# Fitting a nanobody to an Acinetobacter nucleotidyltransferase domain

The surface covered by this nanobody consisted of a short stretch of strand, the helices beside it and a few neighbouring loops, with hydrophobic side chains set among charged ones. It belonged to a nucleotidyltransferase domain-containing protein from Acinetobacter.

Target sequence: MKDNLDTEVLRIYGFGSYFKGAKEFNDIDFLIIHETTTKNSCQAALECKYLILNILNEAHISILSIKEEKSVEFIKKSSARLLGEVYAKNMKTELVQILDNTIRNKCLVSPTYL

Starting nanobody: QLQLVESGGGLVQPGGSLRLSCEASGFTFSNSDIGWYRQAPGKQRELVAFIPRHDSTVYADSVKGRFTISRDNAKNTVYLQMNSLRPEDTAIYYCATDGDDSPSDPDYYFYWGKGTPVTVSS

Predicted starting complex, target first:
């Protein structure tokens, strides 16, 4: 707990055609924003990426740190939509909630996981 | 088999131009995020230009209007056109990609080239 009390918070955004209303989704584009370029922060972002990919094979994941995103303003320029925030401590539970809220309700089937 | 090879660096005077190339092999190039990073001596590596799998490019404010990233999927090559170069642009420039393969190493996210040095000096 104390070593994991770094309050690493990942912000999950959606961008690209799926989040603009495309009926077909070959790819579902997500952006993960993590706090720093330290090893722990990068590892949290990578863990988040792999959890999303395990749940949703069609996902494509872009990862930027806060500083990198601020430098290039990707969120503004891609019109990315904030989907939610994820604390590293509760990453899987919070990711599942975000993905359940994100998949179009016409097809509510989450990716078959397991 | 993933390989990135940067080229086009060199010594240039302030106000000059260089065009960097990054040739990629071993992955589906059109399906990848590509970034140009630079690292000056004693400084942290910084992202200067980013082109996601879609063609919407983004730039760091320090290079906006001077640098242009572009992608040629037929040649598996990414370019960085650098104009109006300044001494503070002196750095080793790296291209990097996520590779778009299923990664087997959770400690590794981007694949990196060896870098191409750029020196802007009178």
């Amino acid at each position: 707990m104390k070593d994991n009390l770094d309050t690493e918070v990942l912000r999950i955004y959606g961008f690209g055609s799926y989040f603009k209303g495309a009926k077909e989704f070959n790819d579902i584009d997500f952006l993960i924003i993590h706090e720093t370029t330290t090893k722990n922060s990068c590892q949290a972002a990578l863990e988040c990426k792999y959890l999303i990919l395990n749940i949703l094979n069609e996902a494509h994941i872009s990862i930027l740190s806060i500083k990198e995103e601020k430098s290039v303003e990707f969120i503004k320029k891609s019109s990315a939509r904030l989907l939610g925030e994820v604390y590293a401590k509760n990453m899987k539970t919070e990711l599942v909630q975000i993905l359940d809220n994100t998949i179009r309700n016409k097809c509510l089937v989450s990716p078959t996981y397991l | 088999q993933l390989q990135l090879v940067e080229s086009g660096g060199g010594l240039v005077q302030p106000g000059g131009s260089l065009r960097l190339s990054c040739e990629a092999s071993g992955f589906t190039f059109s399906n990848s995020d590509i970034g140009w990073y630079r690292q000056a001596p004693g400084k942290q590596r910084e992202l200067v230009a980013f082109i996601p799998r879609h063609d919407s490019t983004v730039y760091a404010d320090s290079v906006k209007g001077r640098f242009t990233i572009s992608r040629d999927n037929a040649k598996n090559t990414v370019y960085l056109q650098m104009n109006s170069l300044r001494p503070e642009d002196t750095a080793i420039y790296y291209c990097a990609t996520d590779g778009d393969d299923s990664p087997s190493d959770p400690d590794y996210y981007f694949y990196w080239g060896k870098g191409t040095p750029v020196t802007v000096s009178s």

All structures and effects described here came from computation, not from experiment. Residues are numbered sequentially along each chain, without an antibody numbering scheme. Each design made replacements in the incumbent, the best binder up to that point, in or around its binding loops, CDR1, CDR2 and CDR3.

## The target strand and its flanks

The first design combined Arg53→Gln in CDR2 with Pro106→Tyr in CDR3. Arg53 had formed salt bridges with target Asp27 and Asp29 and rested against target His60, while Pro106 had only grazed target Leu46. Predicted affinity turned out far lower than for the starting nanobody. The variant could not be placed reliably on the target, leaving the cause open.

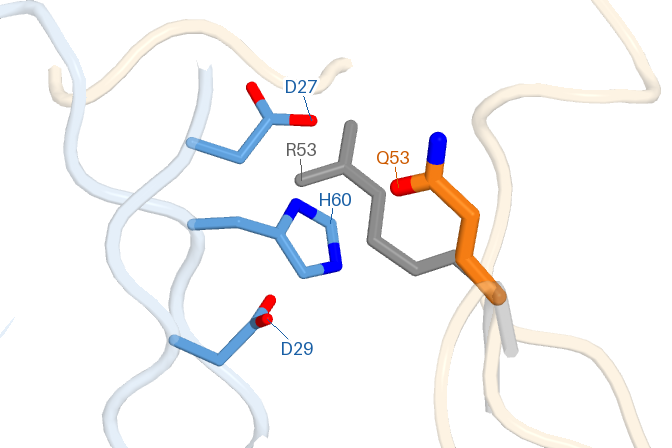
Arg53→Gln laid onto the earlier pose near target Asp27, Asp29 and His60, with the old side chain gray, the new one orange and target residues blue. The close-ups each come from a single predicted structure, whose polar contacts are dashed; the text follows the consensus of the predictions, so the two can differ.

Next came Asp33→Ser in CDR1 and Tyr109→Phe in CDR3. Asp33 had hydrogen-bonded to target Ser62; Tyr109 had lain against target Leu46 and Ile63, bonding to the latter's backbone. This variant was predicted to bind better and became the incumbent. Ser33 kept the hydrogen bond, Phe109 settled against target Lys39 and Gln43, and binder Phe110 picked up target Leu46. Losing the tyrosine hydroxyl may have freed CDR3 to repack, though neither replacement was tested alone.

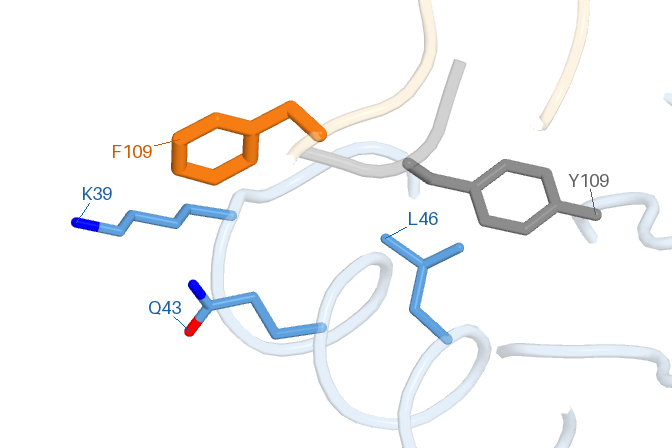
Tyr109→Phe beside target Lys39, Gln43 and Leu46, with the old binder laid onto the new pose.

## CDR2 and the surface around target His60 and Phe74

Arg53→Leu was paired with Val58→Glu. In the incumbent, Arg53 engaged target Asp27 and His60, and Val58 nestled against target Val72, Phe74 and Lys77. With these replacements, the modelled binder appeared to bind far less tightly. No dependable pose emerged, but a carboxylate would plausibly be costly to bury in the largely nonpolar spot that valine had filled.

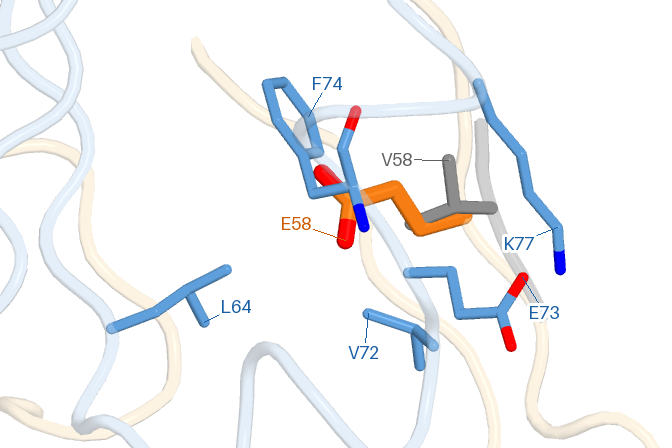
Val58→Glu laid onto the earlier pose, among target Val72, Glu73, Phe74 and Lys77.

Another design carried Phe50→Ile and His54→Tyr. The binder's Phe50 had covered target Ser62, Leu64 and Phe74, whereas His54 had only brushed target Asp27 and His60. Computed affinity came out far lower. The new contacts were too uncertain to read, although losing a broad aromatic face seemed a reasonable explanation.

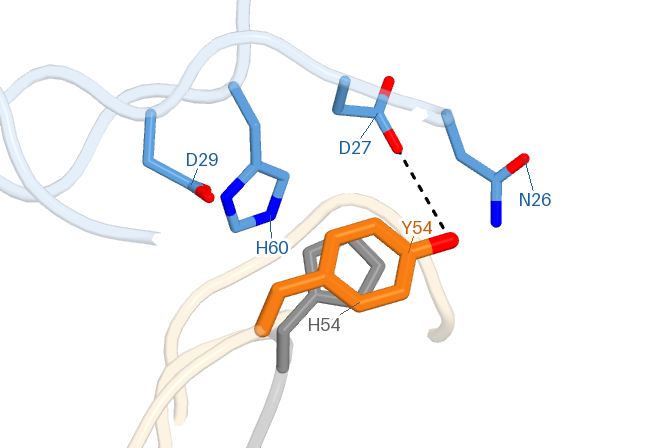
His54→Tyr with target Asn26, Asp27, Asp29 and His60.

Phe50→Ile was then combined with Arg53→Tyr, altering both the ring over target Ser62, Leu64 and Phe74 and the partner of target Asp27 and His60. The variant was predicted to bind far worse. Ile50 reached only target Phe74, and Tyr53 only target His60. The binder's Leu47 also lost its hold on target Glu68 and Ser71. Isoleucine probably could not span the surface that phenylalanine had covered.

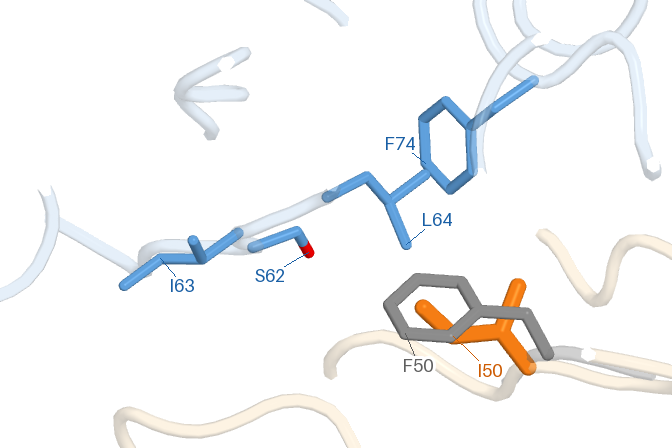
Phe50→Ile with target Ser62, Ile63, Leu64 and Phe74.

Ser33→Thr and Pro52→Leu enlarged two compact residues. Ser33 had hydrogen-bonded to target Ser62, and Pro52 had sat against target Phe15 and Phe74. In the prediction, the binder appeared to hold the target far less tightly. Crowding was a possible cause, but there was no trustworthy pose in which to check it.

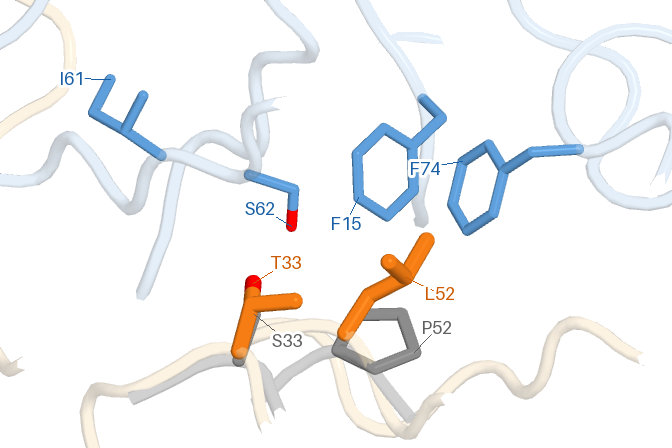
Pro52→Leu and Ser33→Thr laid onto the earlier pose, near target Phe15, Ile61, Ser62 and Phe74.

Ser33→Thr was also tried with Arg53→Lys, conserving the hydroxyl that had bonded to target Ser62 and the charge that had paired with target Asp27. Predicted affinity turned out far lower. Thr33 pressed on target Ser62 and bonded to the backbone of target Ile61, while Lys53 formed a salt bridge with target Asp29. Binder Leu47 lost its backbone hydrogen bond to target Ser71, suggesting that even these mild changes shifted how the nanobody sat.

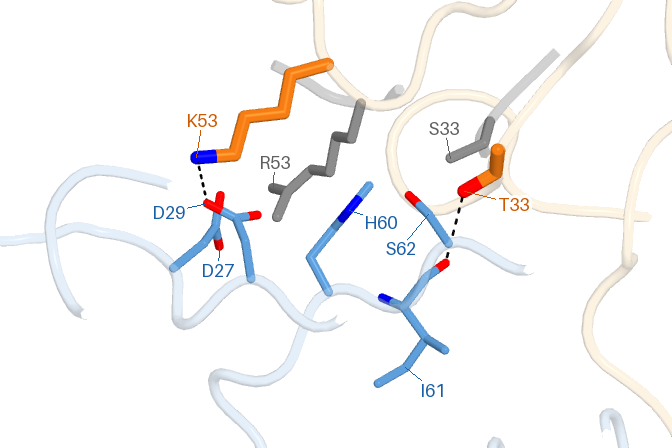
Arg53→Lys and Ser33→Thr with target Asp27, Asp29, His60, Ile61 and Ser62.

## From target Ile63 out to the rim

Val58→Ala came with Asp98→Tyr in CDR3. Val58 had contacted target Val72, Phe74 and Lys77; Asp98 had lain against target Ile63 and formed a salt bridge with target Lys49. The variant was predicted to bind better, and both replacements were carried forward. Ala58 retained valine's partners, while Tyr98 fitted against target His34, Cys42 and Ile63 and hydrogen-bonded to the histidine. An aromatic ring with a polar tip probably suited this partly nonpolar site, although the alanine may have contributed too.

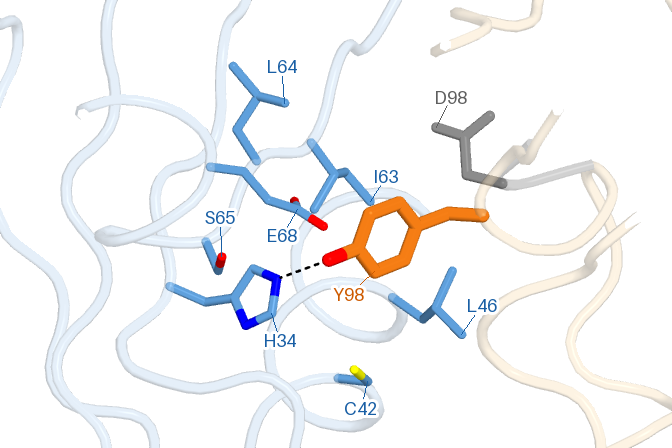
Asp98→Tyr among target His34, Cys42, Leu46, Ile63 and Glu68.

Tyr59→Arg and Pro103→Asn changed the periphery, where Tyr59 had skimmed target Ser71 and Val72, and Pro103 target Tyr50. The modelled binder appeared to bind about as tightly, so the incumbent stayed. Arg59 hardly reached target Phe74 and Lys77, and Asn103 found no lasting partner. Both positions were probably too marginal to matter much.

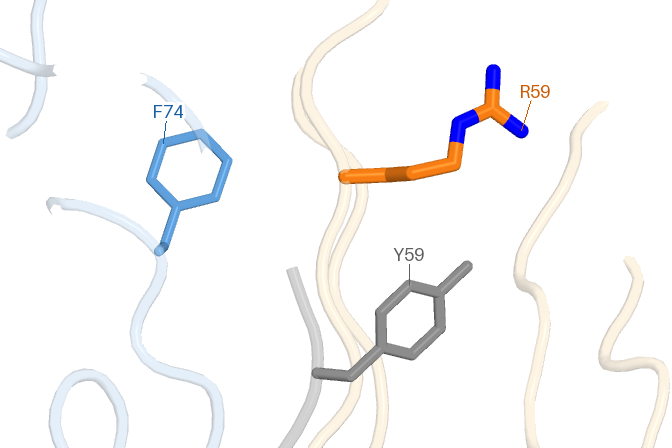
Tyr59→Arg near target Phe74, with the old binder laid onto the new pose.

Arg53→Thr removed the charge facing target Asp27 and shortened the side chain on target His60, while Ser102→Ile replaced a residue just touching target Tyr50. Computed affinity was essentially unchanged, and neither was kept. Thr53 hydrogen-bonded to target His60, and Ile102 leaned on target Tyr50. Either the arginine's salt bridge was dispensable in this incumbent, or new contacts made up for it.

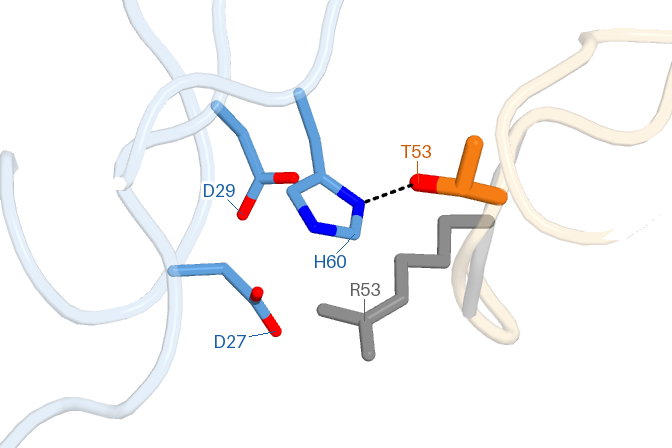
Arg53→Thr with target Asp27, Asp29 and His60.

Phe50→Tyr and Pro52→Gln added polar groups to CDR2. Both old residues had touched target Phe74, with Phe50 also on target Ser62 and Leu64, and Pro52 on target Phe15. The variant was predicted to bind worse. Most of that packing survived, and the binder's new Tyr50 and Gln52 hydrogen-bonded to target Ser62 and Asp29, respectively. Those bonds may not have repaid the cost of stripping water from polar groups or giving up proline's rigidity.

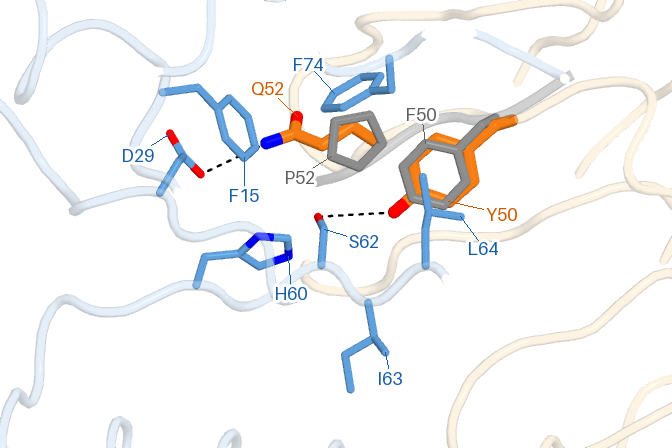
Phe50→Tyr and Pro52→Gln with target Phe15, Asp29, Ser62, Leu64 and Phe74.

Ser102→Val and Pro103→Ile put branched hydrophobic side chains where CDR3 had lightly touched target Tyr50. With them, the binder was expected to bind about as tightly, and the incumbent remained. Val102 only grazed target Leu46 and Tyr50, and Ile103 made no steady contact, so the added surface apparently had little to rest against.

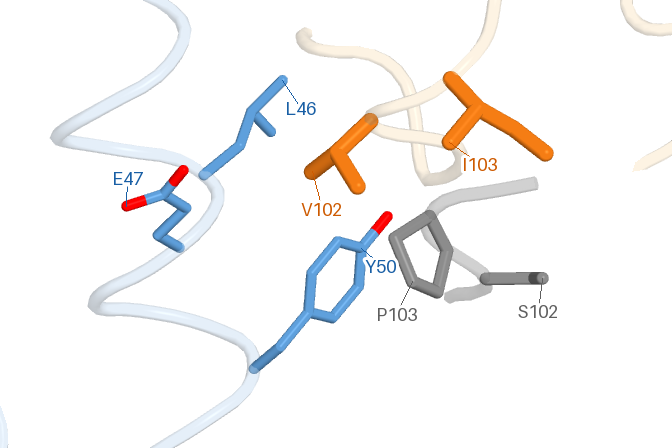
Ser102→Val and Pro103→Ile near target Leu46, Glu47 and Tyr50, with the old binder laid onto the new pose.

In the same loop, Gly99→Ala accompanied Pro103→Ser. Gly99 had brushed target Leu46 and Lys49, and Pro103 target Tyr50. Predicted affinity came out about the same, and the pair was not adopted. The backbone of Ala99 hydrogen-bonded to target Tyr50, while Ser103 had no stable partner. A bond at the rim may have been worth little more than one to water.

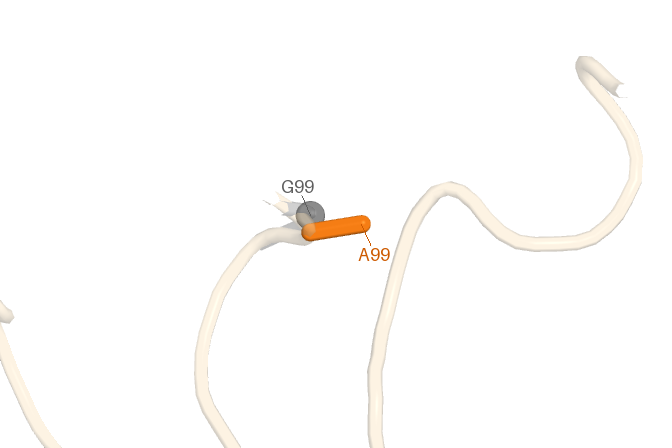
Gly99→Ala in the binder, with no target residue close enough to be drawn.

Arg53→Pro was combined with Asp101→Lys. Arg53 had bonded to target Asp27 and His60, whereas Asp101 had scarcely met target Lys49. The variant was predicted to bind about as well, leaving the incumbent in place. Pro53 made only glancing contact, but Lys101 formed a salt bridge with target Glu47, and binder Asp55 reached target Phe15 and Gly16. Gains may have balanced losses; in any case, arginine was not essential here.

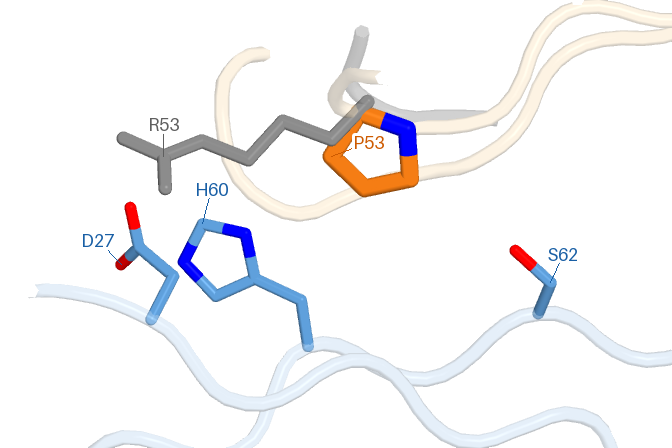
Arg53→Pro with target Asp27, His60 and Ser62.

## The target helices and the loops facing them

Ser32→Asp in CDR1 was paired with Phe110→Ile in CDR3. Ser32 had lacked a steady partner, and Phe110 by now only skimmed target Glu68. With these replacements, the modelled binder appeared to bind more tightly and became the incumbent. Asp32 formed a salt bridge with target Lys49, once the partner of binder Asp98, and Ile110 tucked against target Cys42. The charge pairing, the closer nonpolar fit or both could have accounted for the gain.

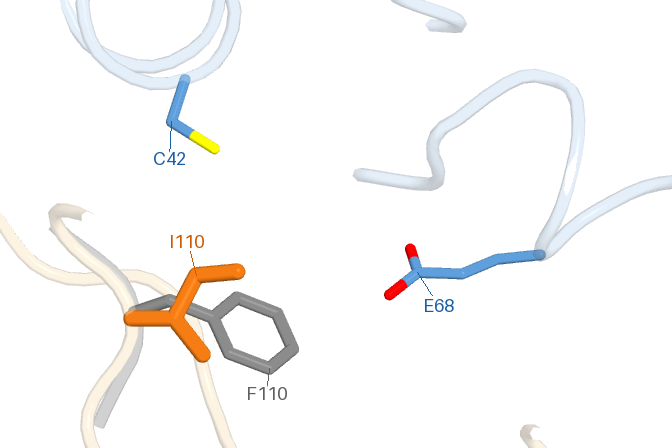
Phe110→Ile with target Cys42 and Glu68.

Ser56→Thr and Asp100→Ile followed. Ser56 had rested on target Phe74, and Asp100 on target Tyr50. Computed affinity turned out about level, so neither was retained. Thr56 extended its contact to target Ser78, but Ile100 only brushed target Lys49 and Tyr50, perhaps trading a small gain for a small loss.

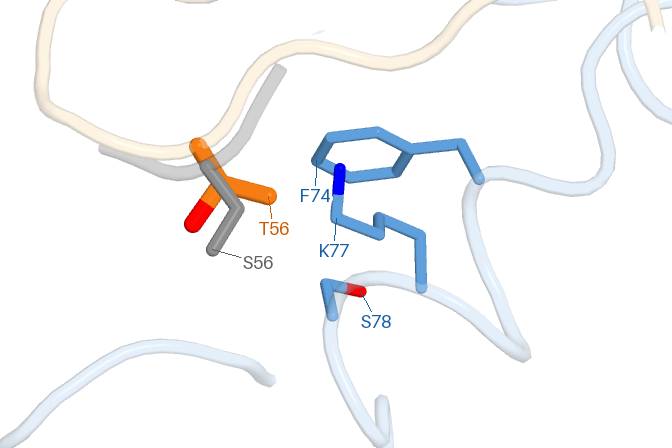
Ser56→Thr with target Phe74, Lys77 and Ser78.

Ser33→Thr was next joined to Tyr98→Arg. Ser33 had touched target Ser62; Tyr98 had lain against target His34, Cys42 and Ile63, hydrogen-bonding to target His34 and Glu68. The variant was predicted to bind worse. Arg98 formed a salt bridge with target Glu68 but no longer packed against target His34 or Cys42. Thr33 bonded to target Ser62, while binder Phe50 lost that residue and binder Pro52 lost target Phe15. Poorer packing at either site probably outweighed the new polar contacts.

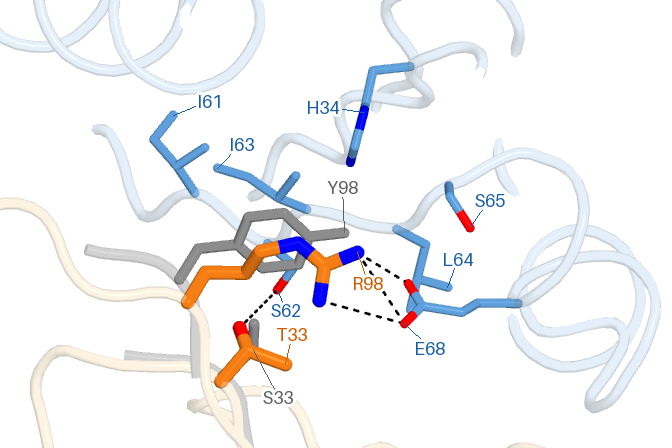
Tyr98→Arg and Ser33→Thr with target His34, Ser62, Ile63 and Glu68.

Asp55→Ile and Gly99→Asn altered a CDR2 residue with no steady target contact and a CDR3 residue that grazed target Leu46. In the prediction, the binder appeared to bind less tightly. The contacts at both positions were unchanged and did not explain the drop.

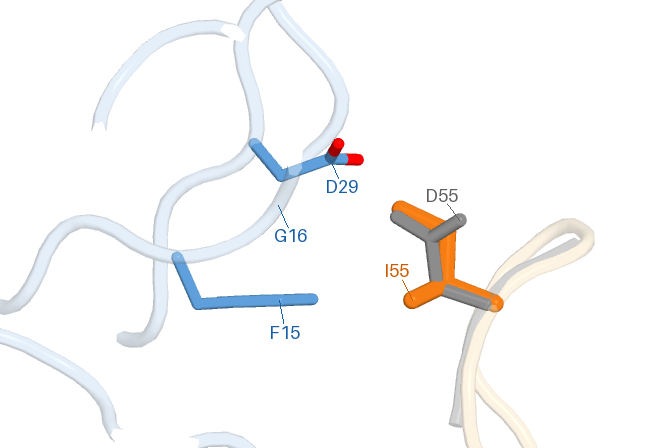
Asp55→Ile with target Phe15, Gly16 and Asp29.

## The interface as a whole

The best design carried Ser32→Asp, Asp33→Ser, Val58→Ala, Asp98→Tyr, Tyr109→Phe and Phe110→Ile. It was predicted to bind far better than the starting nanobody, with a confidently modelled interface.

Final sequence: QLQLVESGGGLVQPGGSLRLSCEASGFTFSNDSIGWYRQAPGKQRELVAFIPRHDSTAYADSVKGRFTISRDNAKNTVYLQMNSLRPEDTAIYYCATYGDDSPSDPDYFIYWGKGTPVTVSS

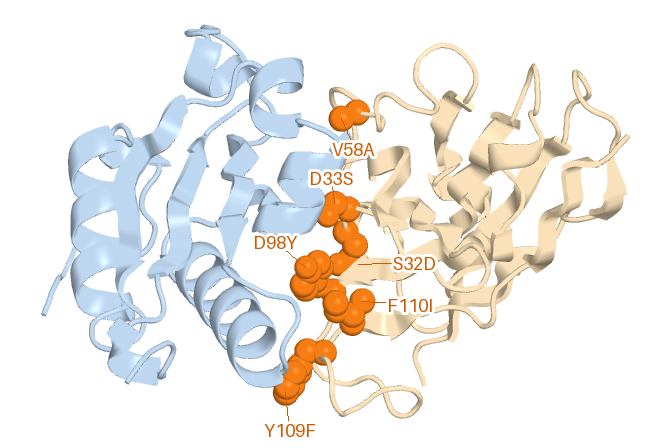
The whole final complex, with the target pale blue, the binder pale orange and side chains that differ from the start as orange spheres.

The predictions favored close packing on both sides of the target's strand. On one side, binder Phe50, a compact Pro52 and a small, nonpolar Ala58 surrounded target Phe74, supported by framework Tyr37 and Leu47 at target Glu68. On the other, binder Tyr98 offered a ring and a hydroxyl to target His34, while hydrophobic Phe109 and Ile110 covered the helix around target Cys42. A small Ser33 over target Ser62 and an acidic Asp32 facing target Lys49 completed the binder's preferred surface.

Because replacements came in pairs, individual preferences remained inferences. Binder position 53 was ambiguous: several replacements accompanied large predicted losses, yet threonine and proline were tolerated in a later incumbent. Changes at binder positions 59 and 100 to 103 brought no net benefit. The predictions disfavored every design with threonine at binder position 33, glutamate at 58, arginine at 98 or a substitute for Phe50 or Pro52, and they generally favored keeping a snug fit over adding a hydrogen bond or salt bridge at its expense.